# Reading a nanobody interface on a YdhG-like protein, swap by swap

The surface this nanobody (VHH) covers is mostly helical, with neighboring loops and strands at its edges, and mixes charged side chains with small nonpolar ones. It belongs to a YdhG-like domain-containing protein. All structures and changes in binding here are computed by a model, and none is measured.

Target sequence: MSNDWRATRVDEVRSLIVRAEPDITEEVKWRKPSNPDGVPTFSLDGLVLTLETYKDKIKVTFAKGASLPDPAKVFNASLDAGTRRAIDLKESDVLDPEAFVALVQAAVAVNRE

Starting nanobody: QVQLQESGGGLVQAGSSLRLACAATGSIFSLLLMGWYRQAPGKQRGMVAIILSSGTIFYADSVKGRFTISRDNAKNTVYLQMNSLKPEDTATYYCHAVQLRRFGTKTTGAQYWGQGTQVTVSS

Predicted complex (target, then binder):
């Protein structure tokens, strides 16, 4: 039995990413001694987002997040970044599934412009 | 490679209950998400309820408290118990599933839809 809420949350996010864009490709990148598991990286016609696991949160970073409409205000991190935006998910946070799906779909659309 | 078969739709009066079932067959490994979406004429297909492999459940606001999703992982079957049905619930209900596929060192997803089952709620 896994008690690690972060692993469960990463799988939930994966499910929503695939729901949004079934052709998206996940590849683990940037393995290093300080993070031997690397970073799940999602691409479709270019980089879309990454999932990073930290001690107290999961960070979902959209490479072109600054270009995306976000009416539900799902982004809550990297809000001053030039191109990227992120979602920090702590243990008690709930991700709005349809708003997140819309962000992923919008990110892929930007890659295709 | 995954086939989704819905059952349980029909014509009922407002206030009635229906139970939908969706069985997944074929290459049914790593189904991360199963659920129900619906589409009424002139509207976009929208989420009704989804259940993740973790057991996490989401409902559309319009059905909370009336509909219950459950999943039998041993049978790869998802159910939707629909109580207190309203004419506004009239739609084609589609079963949906999301699967992970591995190709070498890369992982991609696949999604599947059933053919739909009609639910009609008369006033």
């Amino acid at each position: 039995m896994s008690n690690d809420w972060r692993a469960t949350r990463v799988d939930e996010v994966r499910s929503l990413i695939v729901r949004a864009e079934p052709d998206i490709t996940e590849e683990v990148k940037w393995r290093k001694p300080s993070n031997p598991d690397g970073v799940p990286t999602f691409s479709l016609d270019g980089l879309v987002l990454t999932l990073e696991t930290y001690k107290d949160k999961i960070k979902v970073t959209f490479a072109k997040g600054a270009s995306l409409p976000d009416p539900a205000k799902v982004f809550n991190a990297s809000l001053d970044a030039g191109t990227r935006r992120a979602i920090d998910l702590k243990e008690s946070d709930v991700l709005d599934p349809e708003a997140f799906v819309a962000l992923v779909q919008a990110a892929v659309a930007v890659n295709r412009e | 490679q995954v086939q989704l078969q819905e059952s349980g739709g029909g014509l009922v009066q407002a206030g009635s209950s229906l139970r939908l079932a969706c069985a997944a067959t074929g290459s049914i490994f790593s189904l991360l998400l199963m659920g129900w979406y619906r589409q009424a004429p002139g509207k976009q297909r929208g989420m009704v309820a989804i259940i993740l492999s973790s057991g996490t459940i989401f409902y559309a606001d319009s059905v909370k408290g009336r509909f219950t999703i459950s999943r039998d992982n041993a049978k790869n079957t998802v159910y939707l118990q629909m109580n207190s049905l309203k004419p506004e619930d009239t739609a084609t209900y589609y079963c949906h599933a999301v699967q992970l596929r591995r190709f070498g060192t890369k992982t991609t997803g696949a999604q599947y839809w059933g053919q739909g089952t009609q639910v009609t709620v008369s006033s």

Residues are numbered sequentially along each chain, not by an antibody scheme. Each mutant is made from and compared with the template, meaning the best design so far.

## 1. Phenylalanine 58 to glycine, alanine 110 to valine

Let's talk about phenylalanine 58 to glycine in CDR2, with alanine 110 to valine in CDR3. The pair is predicted to help binding. The binder's Phe58 rests on the target's Pro97, which glycine only grazes, and Val110 loses alanine's faint contact with the target's Val18 and Pro22.

The gains lie elsewhere: the binder's Thr56 reaches Pro97, its Leu33 meets the target's Leu16, and its Ser54 adds a backbone hydrogen bond to the target's Glu12, though its Gln111 leaves Pro22. Neither swap can take sole credit, and both go into the template.

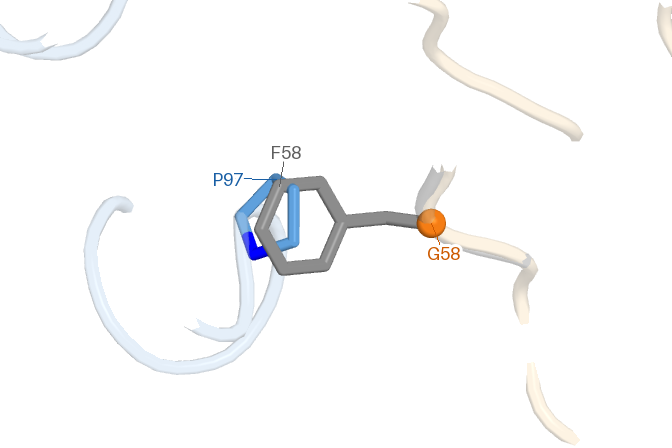
Phenylalanine 58 to glycine near the target's Pro97, with the old binder overlaid on the new pose, the old side chain gray, the new one orange and target residues blue. Each close-up shows one of several predicted models, with close polar atoms joined by dashes; the text goes by what most predictions agree on, which may be fewer bonds.

## 2. Isoleucine 57 to threonine

After isoleucine 57 to threonine, the binder is predicted to hold on about as tightly as the template. Either CDR2 side chain just brushes the target's Pro97, so its polarity probably matters little. The binder's Leu52 picks up the target's Leu16 without clear benefit, and Ile57 stays.

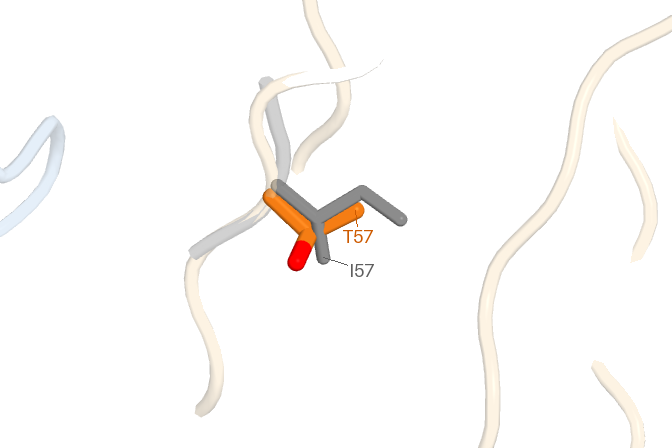
Isoleucine 57 to threonine, with no target residue close enough to draw.

## 3. Leucine 33 to tyrosine, leucine 52 to tyrosine

Relative to the template, leucine 33 to tyrosine with leucine 52 to tyrosine leaves the predicted association about the same. The binder sits differently, though. In CDR1, Tyr33 trades leucine's contacts with the target's Ser15 and Leu16 for hydrogen bonds to Arg19 and Glu98 and a contact with Pro97. In CDR2, Tyr52 keeps the target's Glu12 and adds Val94. This looks like an alternative fit of similar quality, and the leucines stay.

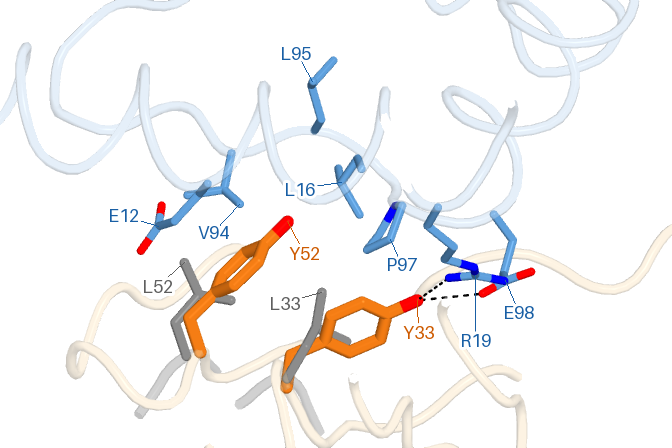
Leucines 33 and 52 to tyrosine among the target's Glu12, Leu16, Arg19, Val94, Pro97 and Glu98, with the old binder overlaid on the new pose.

## 4. Leucine 52 to proline, threonine 56 to serine

According to the prediction, leucine 52 to proline with threonine 56 to serine makes the binder far worse at holding the target. In the template, these CDR2 residues lie against the target's Glu12 and Pro97, respectively. The mutant cannot be placed reliably, so there are no new contacts to read, and this pair alone cannot tell us which swap is responsible.

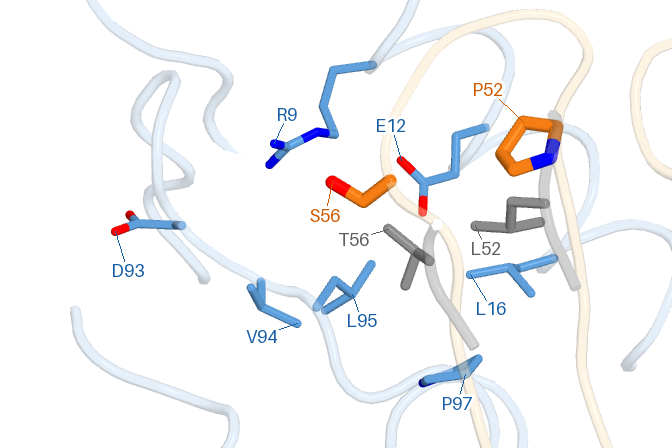
Leucine 52 to proline and threonine 56 to serine near the target's Glu12, Leu16, Val94 and Pro97.

## 5. Threonine 107 to isoleucine

In the model, threonine 107 to isoleucine renders the binder less sticky toward the target. This CDR3 residue keeps its contact with the target's Arg14 and adds Glu26, while the binder's Thr56 comes off the target's Pro97. A purely greasy side chain may suit those charged neighbors less well than threonine, so Thr107 stays.

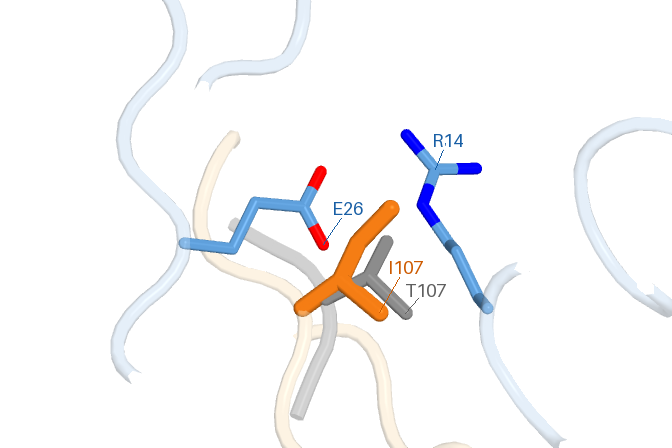
Threonine 107 to isoleucine beside the target's Arg14 and Glu26.

## 6. Serine 53 to threonine

Next is serine 53 to threonine, which makes no real difference to predicted binding. The binder's Ser53 only skims the target's Glu12, and threonine has no consistent contact. There seems to be little to gain or lose from an extra methyl here, and the template is unchanged.

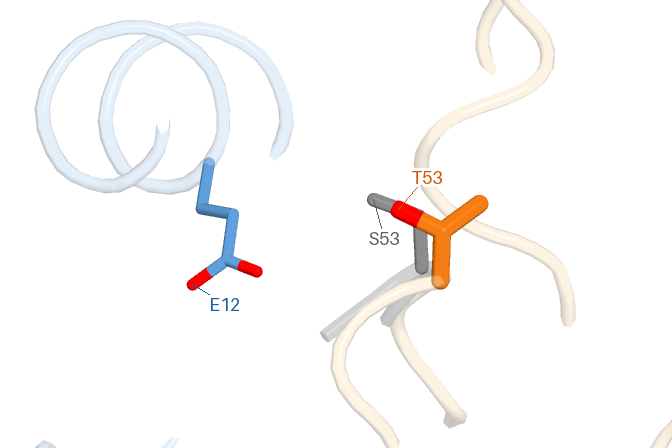
Serine 53 to threonine near the target's Glu12.

## 7. Valine 98 to isoleucine

After valine 98 to isoleucine, the modelled binder holds on more loosely than the template. Both CDR3 side chains touch the target's Ser15, Val18 and Arg19, but the neighbors suffer. The binder's His96 leaves Arg19, and its Gln111 loses a hydrogen bond to the Val18 backbone. The extra carbon may crowd an already snug spot, so valine stays.

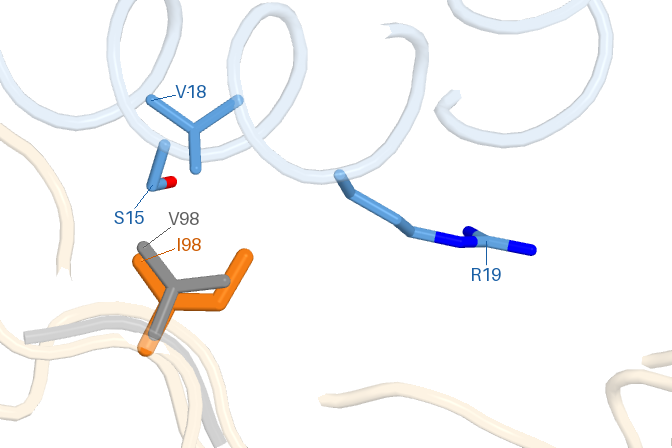
Valine 98 to isoleucine against the target's Ser15, Val18 and Arg19.

## 8. Leucine 52 to proline

Relative to the template, leucine 52 to proline greatly weakens the predicted association. The model finds no convincing placement, so proline does the damage even without the serine of mutant 4. It removes the leucine that lies along the target's Glu12, and its ring, which restricts the backbone and leaves no amide hydrogen, may distort CDR2.

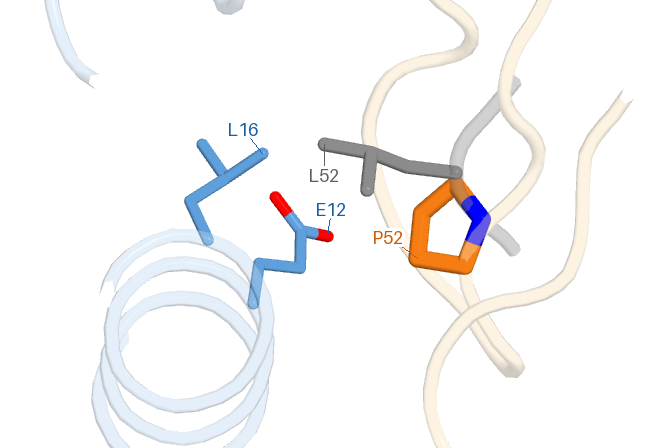
Leucine 52 to proline near the target's Glu12 and Leu16.

## 9. Serine 53 to arginine, threonine 107 to glutamine

According to the prediction, serine 53 to arginine with threonine 107 to glutamine makes the binder much worse at holding the target. The template's Ser53 is at the fringe of the target's Glu12, and its Thr107 leans on the target's Arg14. Arginine near a glutamate sounds attractive, but no trustworthy complex emerges. Both replacements are longer and more flexible, and either could be the problem.

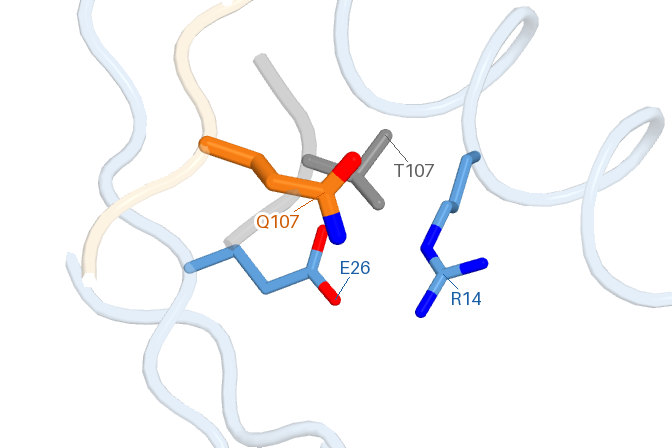
Threonine 107 to glutamine beside the target's Arg14 and Glu26.

## 10. Arginine 102 to alanine

As modelled, arginine 102 to alanine renders the binder less sticky. This CDR3 arginine forms a salt bridge with the target's Asp11, while sitting near the like charge of the target's Arg14. Alanine has neither interaction, and the binder's Thr56 and Val98 also let go of the target's Pro97 and Arg19, respectively. The bridge apparently outweighs the repulsion, and Arg102 stays.

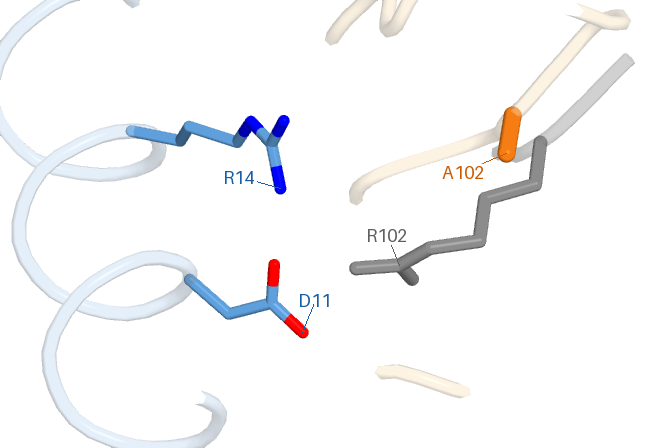
Arginine 102 to alanine near the target's Asp11 and Arg14.

## 11. Leucine 33 to arginine

Now take leucine 33 to arginine. It is predicted to hurt binding badly. The binder's Leu33 covers the target's Ser15 and Leu16, whereas the mutant has no dependable docking. Since bulky tyrosine is tolerated in mutant 3, albeit with a second swap, I suspect charge more than size: arginine would bring a positive group to a partly nonpolar patch near the target's Arg19.

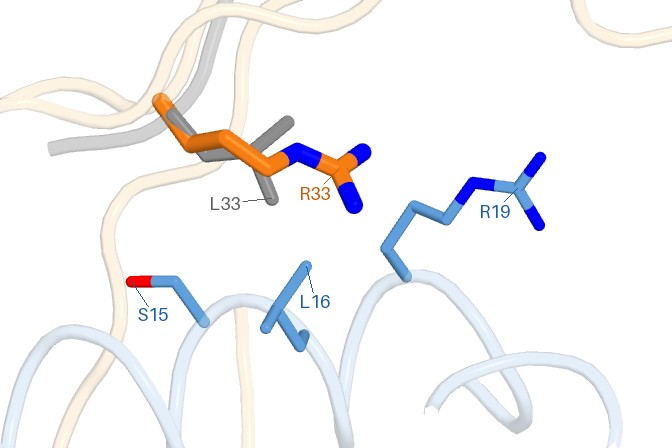
Leucine 33 to arginine near the target's Ser15, Leu16 and Arg19, with the mutant overlaid on the template's pose.

## 12. Leucine 32 to valine

After leucine 32 to valine, the binder is predicted to hold on more tightly than the template. Leucine at this CDR1 position touches the target's Asp11, while valine reaches Asp11, Glu12 and Ser15. The shorter side chain probably nestles closer to the helix. The binder's Leu52 also gains the target's Leu16, although its Val98 loses Arg19. Val32 joins the template.

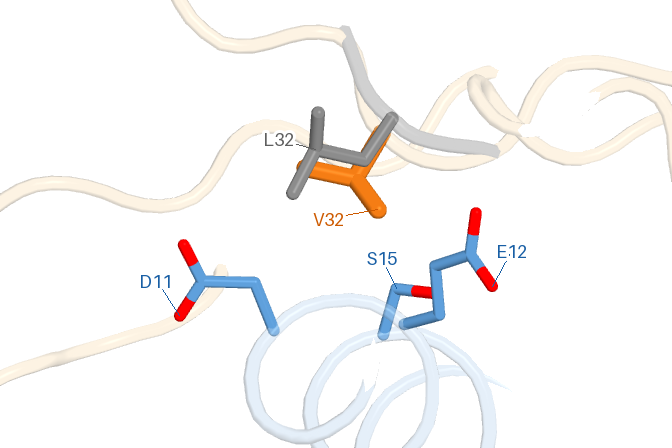
Leucine 32 to valine against the target's Asp11, Glu12 and Ser15.

## 13. Glycine 58 to histidine

Relative to the template, glycine 58 to histidine greatly strengthens the predicted association. Where glycine hardly reaches the target's Pro97, histidine sits against it, and the framework's Met47 joins in. The binder's Gln111 regains the target's Pro22 and its Trp113 meets Arg19. In exchange, its Leu33 and Leu52 leave the target's Leu16, and its Thr56 leaves Pro97.

Flat rings often fit well against proline, but the original phenylalanine has a ring too. Histidine's smaller, more polar one may suit this spot better, though the two are never compared in the same background. His58 is carried forward.

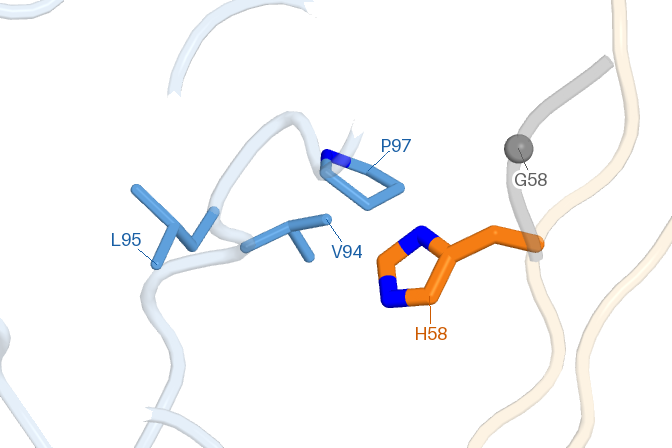
Glycine 58 to histidine beside the target's Val94, Leu95 and Pro97.

## 14. Serine 54 to threonine, leucine 100 to serine

According to the prediction, serine 54 to threonine with leucine 100 to serine makes the binder far worse at holding the target. In CDR2, Thr54 loses serine's hydrogen bonds to the target's Glu12 and merely skirts that residue and Thr8. In CDR3, Ser100 hydrogen-bonds to the target's Asp11 but gives up leucine's packing against Asp11 and Arg14.

The binder shifts. Its Val32 leaves the target's Glu12 and Ser15, and its Tyr37 moves its hydrogen bond from the target's Arg19 to the Val18 backbone. The new contacts apparently do not repay the losses, and neither swap is kept.

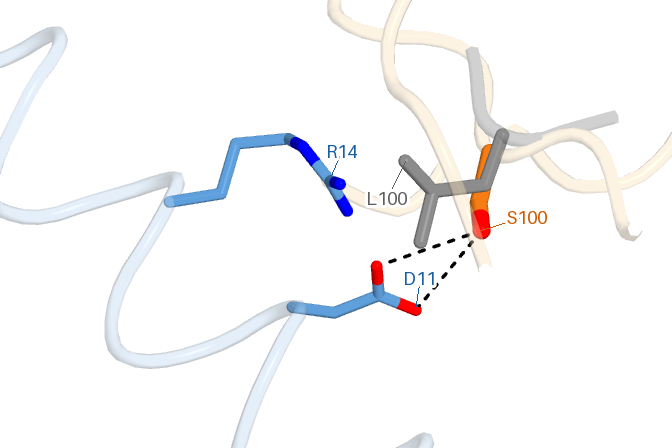
Leucine 100 to serine near the target's Asp11 and Arg14, with the old binder overlaid on the new pose.

## 15. Leucine 33 to glutamate, serine 53 to aspartate

In the calculation, leucine 33 to glutamate with serine 53 to aspartate renders the binder much less sticky, with no credible bound arrangement. The binder's Leu33 normally rests on the target's Ser15, and its Ser53 lies near the target's Glu12. Adding acids close to that glutamate could cause repulsion, and position 33 may dislike either charge, but the effects cannot be separated.

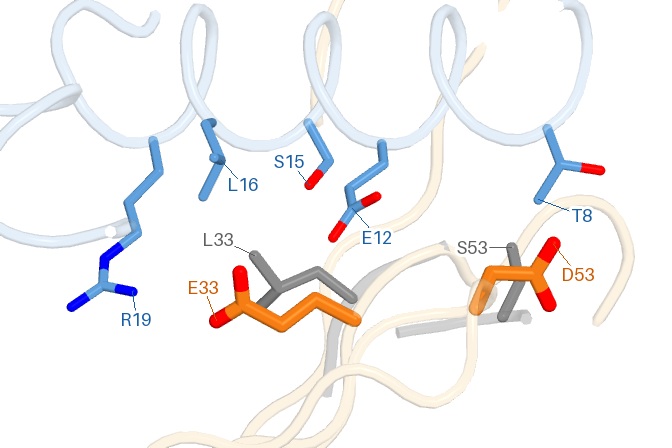
Leucine 33 to glutamate and serine 53 to aspartate near the target's Glu12, Ser15, Leu16 and Arg19.

## 16. Glycine 109 to methionine

Consider glycine 109 to methionine, which is predicted to hurt binding severely. This CDR3 glycine makes only glancing contact with the target's Val18 and Pro22, yet with methionine the model cannot settle on a complex. There may be no room for a long side chain, or the loop may need glycine's backbone freedom.

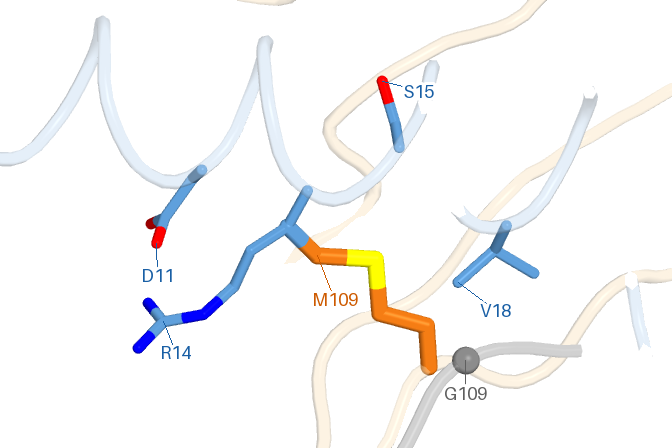
Glycine 109 to methionine near the target's Asp11, Arg14, Ser15 and Val18.

## 17. Valine 98 to serine, leucine 100 to lysine

After valine 98 to serine and leucine 100 to lysine, the binder is expected to hold on far more loosely than the template, and its position becomes uncertain. The template's Val98 covers the target's Ser15 and Val18, and its Leu100 covers Asp11 and Arg14. Making both polar plausibly strips CDR3 of nonpolar contact with the helix, though neither swap is tested alone.

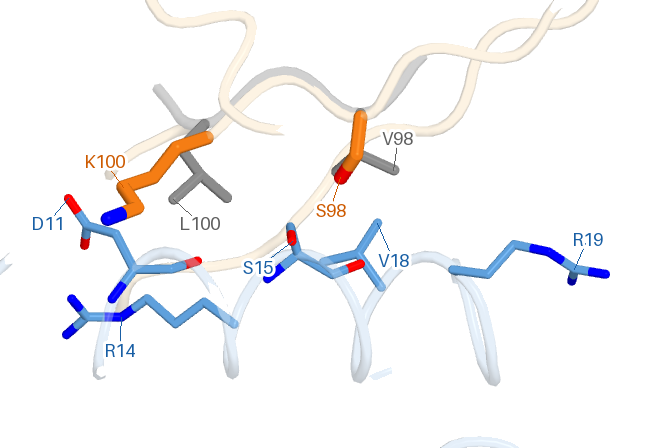
Valine 98 to serine and leucine 100 to lysine near the target's Asp11, Arg14, Ser15 and Val18, with the mutant overlaid on the template's pose.

## 18. Leucine 52 to histidine

Relative to the template, leucine 52 to histidine weakens the predicted association. Histidine still touches the target's Glu12, and the binder's Thr56 gains a hydrogen bond to it. However, the binder's Val32 loses Glu12, its Ser54 loses the backbone hydrogen bond there, and its Thr105 leaves the target's Arg31. Histidine seems to disturb the local fit, though size alone is an unlikely reason given the tyrosine in mutant 3. Leu52 stays.

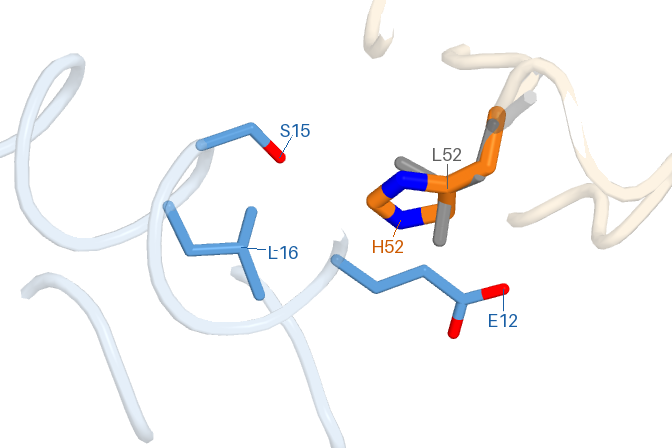
Leucine 52 to histidine near the target's Glu12, Ser15 and Leu16.

## The best design and what this target wants

The best design is mutant 13, which differs from the start by leucine 32 to valine, phenylalanine 58 to histidine and alanine 110 to valine. It is predicted to bind far better than the start, with a confidently modelled interface.

Final nanobody: QVQLQESGGGLVQAGSSLRLACAATGSIFSLVLMGWYRQAPGKQRGMVAIILSSGTIHYADSVKGRFTISRDNAKNTVYLQMNSLKPEDTATYYCHAVQLRRFGTKTTGVQYWGQGTQVTVSS

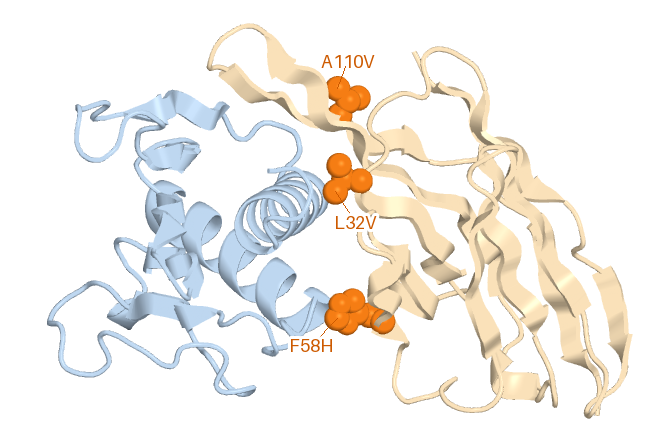
The whole final complex, with the target pale blue, the binder pale orange and side chains that differ from the start as orange spheres.

The predictions favor modest nonpolar side chains along the target's helix from Asp11 to Arg19, despite its many charges: the binder's Val32, Leu33, Leu52, Val98 and Leu100. Fit matters, since valine beats leucine at 32 and isoleucine at 98.

The favored polar contacts are the binder's Arg102 with the target's Asp11, Ser54 with Glu12, and Tyr37 with Arg19, which the binder's His96 and Trp113 also flank. Of these, only Arg102 is tested alone. At the target's Pro97, the model prefers histidine at binder position 58, backed by Met47 and Ile50. In CDR3 it favors keeping Thr107 and Gly109.

The predictions argue against proline or histidine at binder position 52, arginine at 33, isoleucine at 107, methionine at 109 and removing Arg102. From paired swaps only, they also discourage charges at 53, an acid at 33 and polar residues at 98 and 100.